How does a small protein hold on to a surface that mixes greasy patches, exposed strand backbone and scattered charges? That is the problem posed by this site on a Maf-like protein from the BOP clade of grasses. Nonpolar groups need covering, while any polar group pulled out of water needs a new partner. Every structure and binding verdict here comes from computation, and none has been measured.

The target sequence is: MASSVSKNSSPFKIVLGSSSPARREILADMGYEFTVMSPDIDERAIRREKPEELVKALAEAKAEAIKMKLHGDDSARARPQPTILITSDQVMVSKGMIRERPKSQEEAREFIKGYLGDKAFAVNYVLVTNLSNGASKGGWDIPEIYFHHIPEEFIQNVVIF

The 92-residue minibinder starts as: RKEYPGGFTPEQLAEILDAVINDNVEGEDFSFSRVYDTEGNSELELSYLFIIPKQLGLFSKEQEDAVVDLMLKYFPDLSREEARRLFRLVYG

A model of the two together, with the target as the first chain:
Amino acid sequence: MASSVSKNSSPFKIVLGSSSPARREILADMGYEFTVMSPDIDERAIRREKPEELVKALAEAKAEAIKMKLHGDDSARARPQPTILITSDQVMVSKGMIRERPKSQEEAREFIKGYLGDKAFAVNYVLVTNLSNGASKGGWDIPEIYFHHIPEEFIQNVVIF
Amino acid sequence: RKEYPGGFTPEQLAEILDAVINDNVEGEDFSFSRVYDTEGNSELELSYLFIIPKQLGLFSKEQEDAVVDLMLKYFPDLSREEARRLFRLVYG
């Protein structure tokens, strides 16, 4: 199914609840115009043991926060175009563990070296919400990545910058 | 053959978007999966590796040229344009 909105001016307005350049690139490649709005949530307060549940909970919290921001804007309610909100989150999983922020350059090197010769998962969830009628639908994308050889000198140099 | 290291291809995102636009939202969420072997695909390998240095804040946008030169030194199958895209997807 080809989206008719990717070929012409969109009949709806898109708000992207992420500043991620990767998410912006996907929407731009699809031909959409969109605006960016940052959710102001404490992501550390949202914890789940399963990474699939974590990224979904984070995307939902981001959508709720942005929905509340836009609810206070009466001009958005008067728009003839529906507004579509897109939120998402991603975590890396390796060796059965969610890989959160390393505490140091040394730990970052250890994480990178730990990927070699093994597989990792980029666990993603995206949530799309029509703010005019409340309809929403999401999806997971979980690429399984098999890393191979990365030169030791590269690891040392890229982390030290 | 453009890779989307942030997850989701345009086709996958279009499916979810179309469901919401058409108010066809009953049922379970979509579940996609992809398998990548990074052998011979430096763009894919580097795209997933750079997440960790970004989390530490080790680079700034001003370091783009130096990091791109480092990528090209160790990954000769990359073009400069590809290496700049990878940097900007992570640090832009």

Each mutant is compared with the parent sequence, meaning the best design up to that point.

## Position 20, in helix 1

If V20F is made, would you call the result a stronger or weaker binder? Much weaker, by prediction, so the parent sequence stays.

The binder's Val20 rests against the target's Val128, Asn130, Ser136 and Lys137. With phenylalanine there, no reliable bound arrangement emerges, so there are no new contacts to inspect. A likely explanation is that a space suited to compact valine cannot take an aromatic ring.

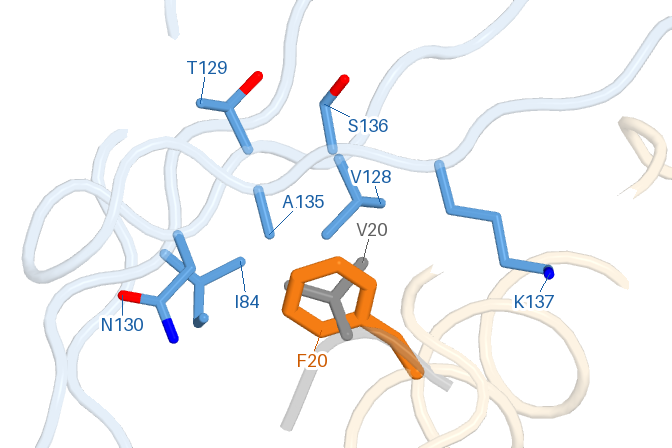
V20F, with the old side chain in gray, the new one in orange, and target residues including Val128, Asn130, Ser136 and Lys137 in blue. Dashes in these pictures mark polar contacts in a single prediction; a bond that most other predictions lack is treated as absent in the text.

## Position 29, in a loop

Would you expect D29G to help this binder engage the target? No, it is predicted to hinder engagement severely, and it is dropped.

The binder's Asp29 forms a salt bridge with the target's Lys56, hydrogen-bonds to Tyr125 and the backbone of Gly138, and lies against Trp140. Glycine only grazes the target's Lys137 and Gly138. Removing the side chain probably costs a polar anchor, and glycine's flexibility may loosen the loop as well.

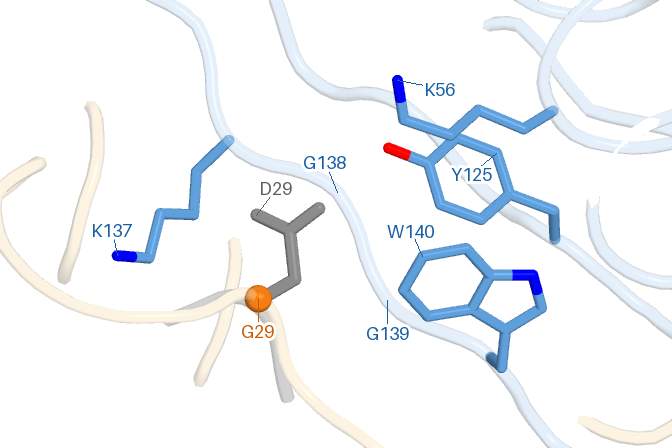
D29G beside the target's Lys56, Tyr125, Gly138 and Trp140.

## Position 35, in a loop

Which better describes the V35I mutant, a stronger binder than the parent sequence or a weaker one? Neither: its predicted binding is about equal, and valine is kept.

The binder's Val35 leans on the target's Tyr146, whereas isoleucine makes only glancing contact with Glu144 and Tyr146. The extra carbon apparently finds no pocket to fill, and contacts gained and lost elsewhere seem to balance.

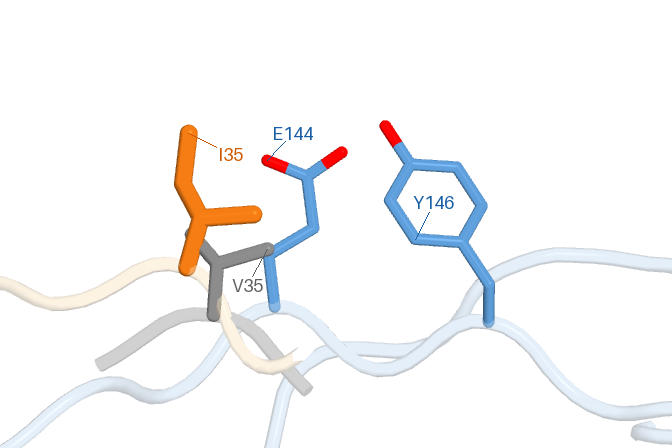
V35I near the target's Glu144 and Tyr146.

## Position 17, in helix 1

Does the L17R mutant retain, exceed or fall short of the binding of the parent sequence? It falls far short in the prediction and is discarded.

The binder's Leu17 nestles against the target's Phe12 and Tyr32. With arginine, the complex can no longer be modelled with confidence. Pushing a long, charged side chain into this nonpolar patch probably strips it of water without offering an opposite charge in return.

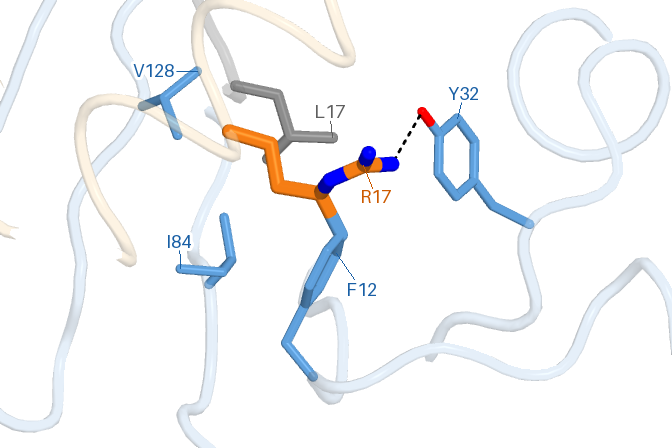
L17R among the target's Phe12, Tyr32, Ile84 and Val128.

## Position 45, in helix 2

Would swapping the parent sequence for the E45Q mutant improve our hit? Yes, it is a predicted improvement, and this mutant becomes the parent sequence.

The binder's Glu45 hydrogen-bonds to the backbone of the target's His148. Glutamine keeps a bond to that backbone and also settles against the target's Phe147, His148 and Ile150. The two side chains are nearly the same size, but a neutral amide is cheaper to take out of water than a carboxylate, which may let it lie closer to these largely nonpolar neighbors.

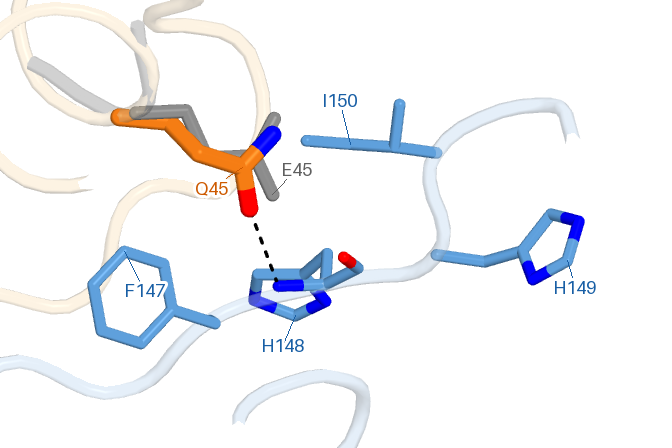
E45Q next to the target's Phe147, His148 and Ile150.

## Position 25, in a loop

Is V25P harmful or helpful? Neither, the prediction suggests, and it is not carried forward.

The binder's Val25 covers the target's Ala135, Ser136 and Lys137. Proline gives up that packing, but its backbone hydrogen-bonds to Lys137, and the binder's Ala19 now touches the same lysine. The loop seems able to trade one kind of contact for another.

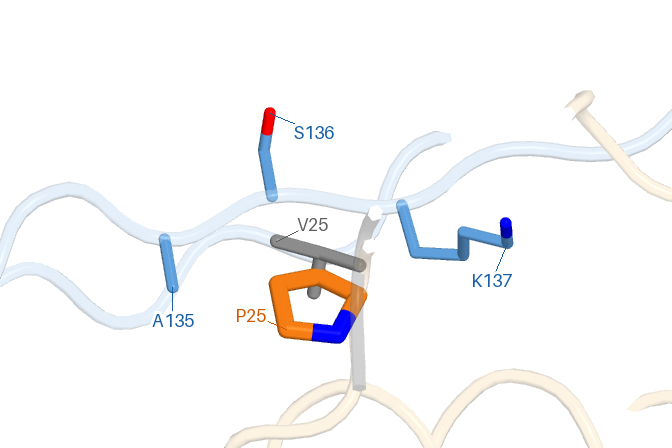
V25P alongside the target's Ala135, Ser136 and Lys137.

## Position 48, in helix 2

With Y48V in place, is the binder stronger or weaker? Weaker, as modelled, so tyrosine stays.

The binder's Tyr48 spans the target's Ala122, Ile145 and Phe147. Valine still meets the latter two but no longer reaches Ala122. It probably covers too little of this nonpolar surface, and its branching close to the backbone also suits a helix less well.

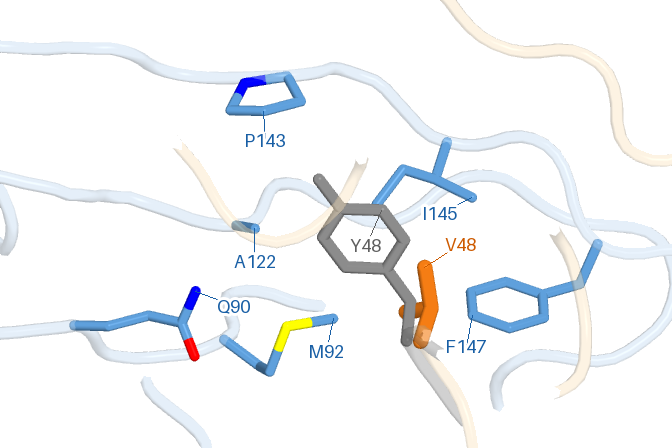
Y48V facing the target's Ala122, Ile145 and Phe147.

## Position 4, near the N-terminus

Should Y4R help the binder engage the target? No, it is expected to hinder engagement, and it is set aside.

The binder's Tyr4 lies across the target's Glu25, Ile26 and Asp29 and hydrogen-bonds to that aspartate. Arginine still touches Glu25 and Ile26 and forms salt bridges with both acids. However, the binder's Pro5 and Gly7 lose backbone hydrogen bonds to the target, and its Pro10 leaves the target's Ile26. Salt bridges near water often yield little net gain, and the rigid ring may be better at positioning this segment.

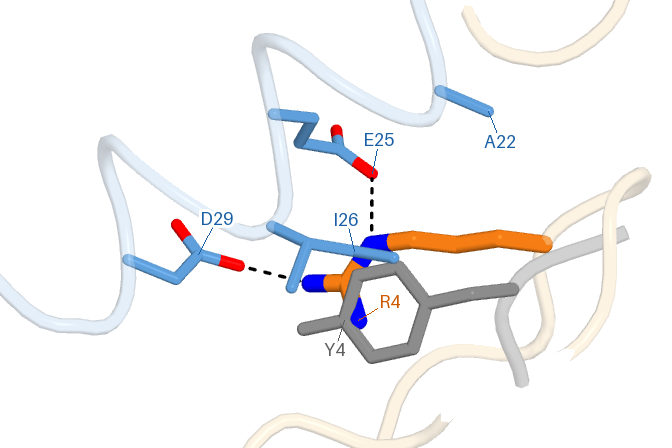
Y4R by the target's Glu25, Ile26 and Asp29.

## Position 50, in helix 2

Is the F50A mutant a stronger binder than the parent sequence, or a weaker one? A weaker one, according to the prediction, and phenylalanine is retained.

The binder's Phe50 presses on Phe154 and Val158 in a target helix, while alanine makes no consistent contact with the target. The loss of buried nonpolar surface is the likely cause, although the ring may also support the binder's own fold.

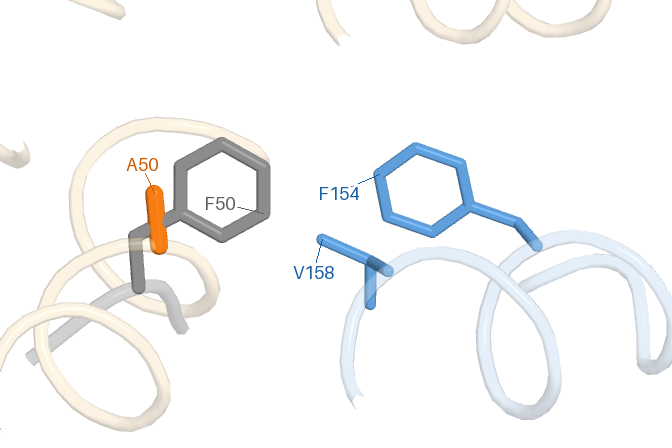
F50A opposite the target's Phe154 and Val158.

## Position 30, in a loop

Does the F30V mutant match, exceed or fall short of the parent sequence? It roughly matches it in predicted binding, so the parent sequence stands.

The binder's Phe30 touches the target's Lys137 and makes backbone-to-backbone hydrogen bonds with Gly138 and Trp140. Valine loses the lysine contact but keeps the bonds. The main chain appears to do the important work here, leaving the ring dispensable.

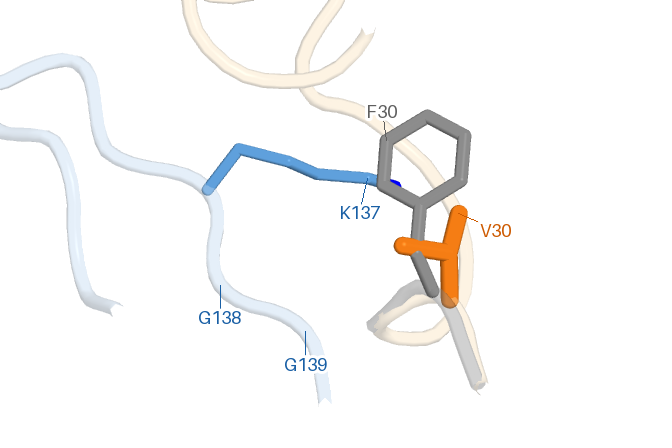
F30V along the target's Lys137, Gly138 and Gly139.

## Position 74, in helix 3

Would moving to the Y74F mutant improve the design? No, the computed result is a setback, and the substitution is left behind.

Both rings sit against the target's Pro151, Glu153 and Phe154, but only tyrosine has a hydroxyl to hydrogen-bond with Glu153. Losing that bond plausibly explains the decline, even though the binder's Lys73 picks up a salt bridge to the same glutamate. Several contacts made by binder residues 55, 56 and 58 also vanish, so the cost may not be purely local.

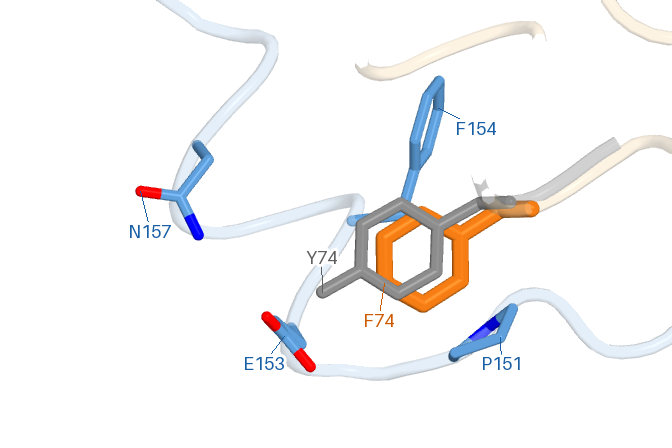
Y74F near the target's Pro151, Glu153, Phe154 and Asn157.

## Position 36, in a loop

Does Y36R harm or help? Its predicted effect is negligible, and tyrosine remains.

The binder's Tyr36 rests on the target's Pro143 and Ile145 while its backbone pairs with Glu144 and Tyr146. Arginine loses the proline contact but preserves the rest. As at position 30, backbone pairing seems to matter more than the side chain.

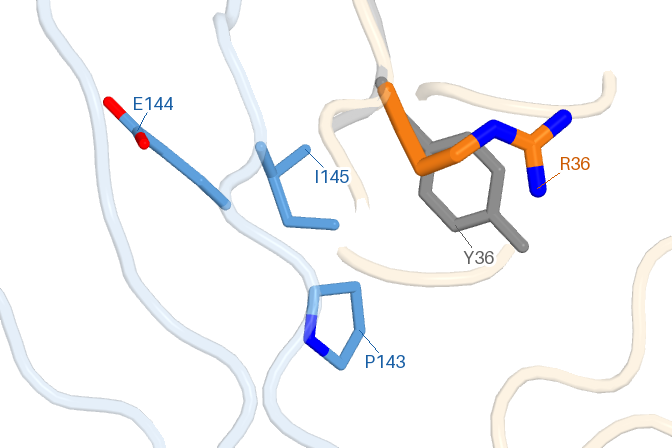
Y36R beside the target's Pro143, Glu144 and Ile145.

## Position 53, in helix 2

If P53F is made, would you call the result stronger or weaker? Much stronger, by prediction, and this mutant takes over as the parent sequence.

The binder's Pro53 touches only the target's Ile112. Phenylalanine keeps that contact and extends to Phe154, Ile155 and Val158, apparently filling a hydrophobic hollow between target helices. The binder's Tyr48 and Gln55 also gain contacts with the target's Met92, though some neighboring contacts are lost. Replacing proline restores a backbone NH and may steady helix 2, an effect that this mutant cannot separate from better packing.

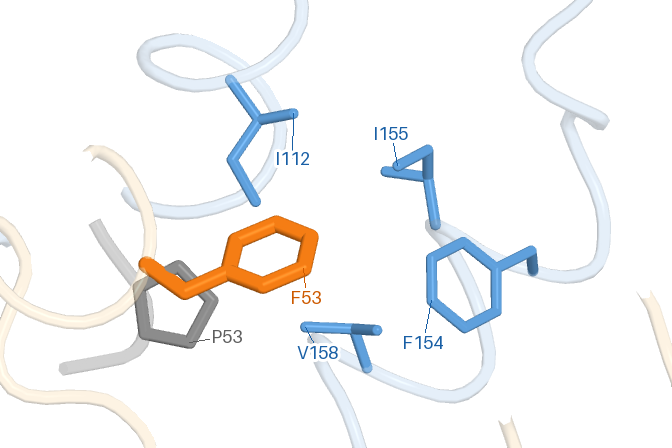
P53F among the target's Ile112, Phe154, Ile155 and Val158.

## Position 17, revisited

Would you expect L17I to aid engagement? No, predicted engagement is essentially unaffected, and leucine is kept.

In the current parent sequence, the binder's Leu17 contacts the target's Tyr32, Ile86 and Val128. Isoleucine meets these too and adds Phe12. Taken with the arginine mutant, this suggests that the patch needs a nonpolar side chain but is relaxed about where it branches.

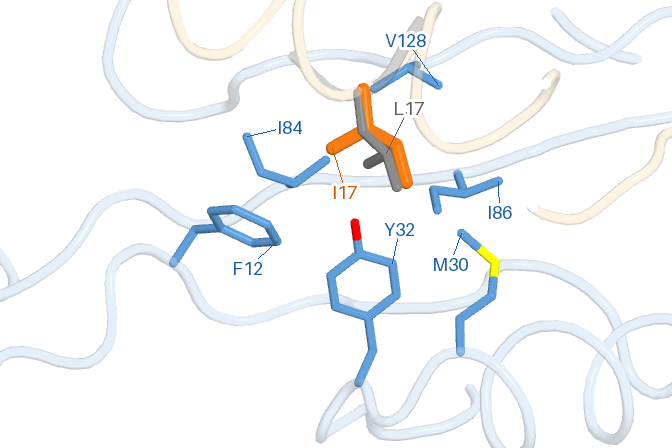
L17I surrounded by the target's Phe12, Tyr32, Ile86 and Val128.

## Position 36, revisited

Is the Y36E mutant better described as a stronger or a weaker binder? Neither: it is predicted to bind about as well as the parent sequence, and it is not adopted.

In this parent sequence, the binder's Tyr36 contacts only the target's Pro143. Glutamate instead touches Ile145 and makes backbone hydrogen bonds with Glu144 and Tyr146. Since both positive and negative replacements are tolerated, the side chain is probably exposed enough for its charge to matter little.

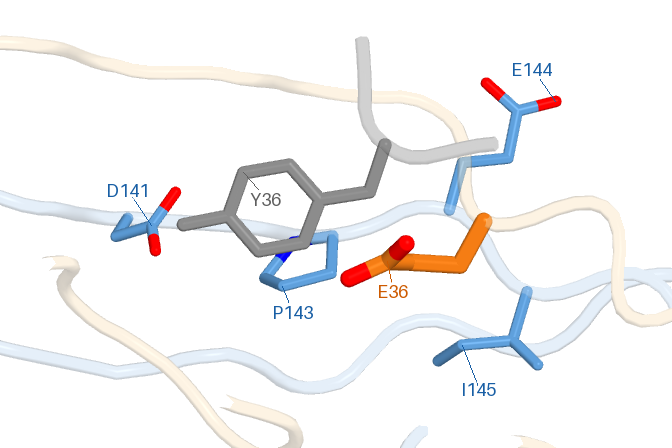
Y36E next to the target's Pro143, Glu144 and Ile145.

## What the target asks of a binder

The best design overall carries E45Q and P53F. It is predicted to bind far better than the starting design, with a confidently modelled interface.

Its sequence is: RKEYPGGFTPEQLAEILDAVINDNVEGEDFSFSRVYDTEGNSELQLSYLFIIFKQLGLFSKEQEDAVVDLMLKYFPDLSREEARRLFRLVYG

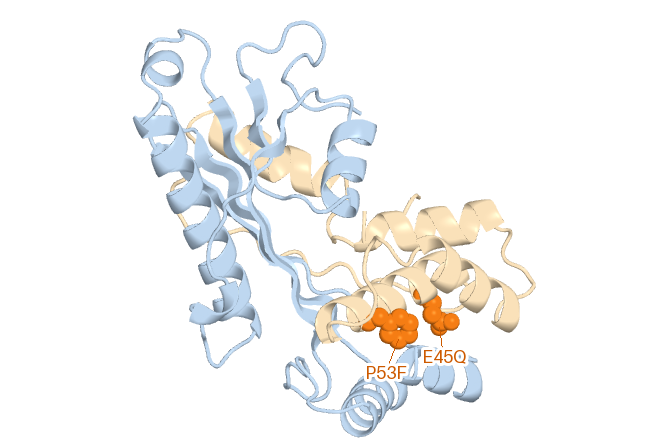
The whole final complex, with the target in pale blue, the binder in pale orange, and the side chains that differ from the start as orange spheres.

The predictions favor generous nonpolar coverage from binder helix 2: phenylalanines at 50 and 53 against the helix bearing the target's Phe154, and tyrosine at 48 over the target's Ala122, Ile145 and Phe147. Beside them, neutral glutamine is preferred to glutamate at binder position 45. Helix 1 does well with closely fitted aliphatic residues, valine at 20 and leucine or isoleucine at 17.

Among polar contacts, the models favor the binder's Asp29 paired with the target's Lys56 and Tyr125, along with tyrosines at binder positions 4 and 74, which combine packing with a hydrogen bond. Binder loop positions 25, 30, 35 and 36 accept the substitutions tried, often while bonding through the backbone.

The predictions argue against a ring at binder position 20, arginine at 17, shrinking 29, 48 or 50, and removing the hydroxyl at 74. They also discourage trading the binder's Tyr4 for arginine, despite the salt bridges on offer.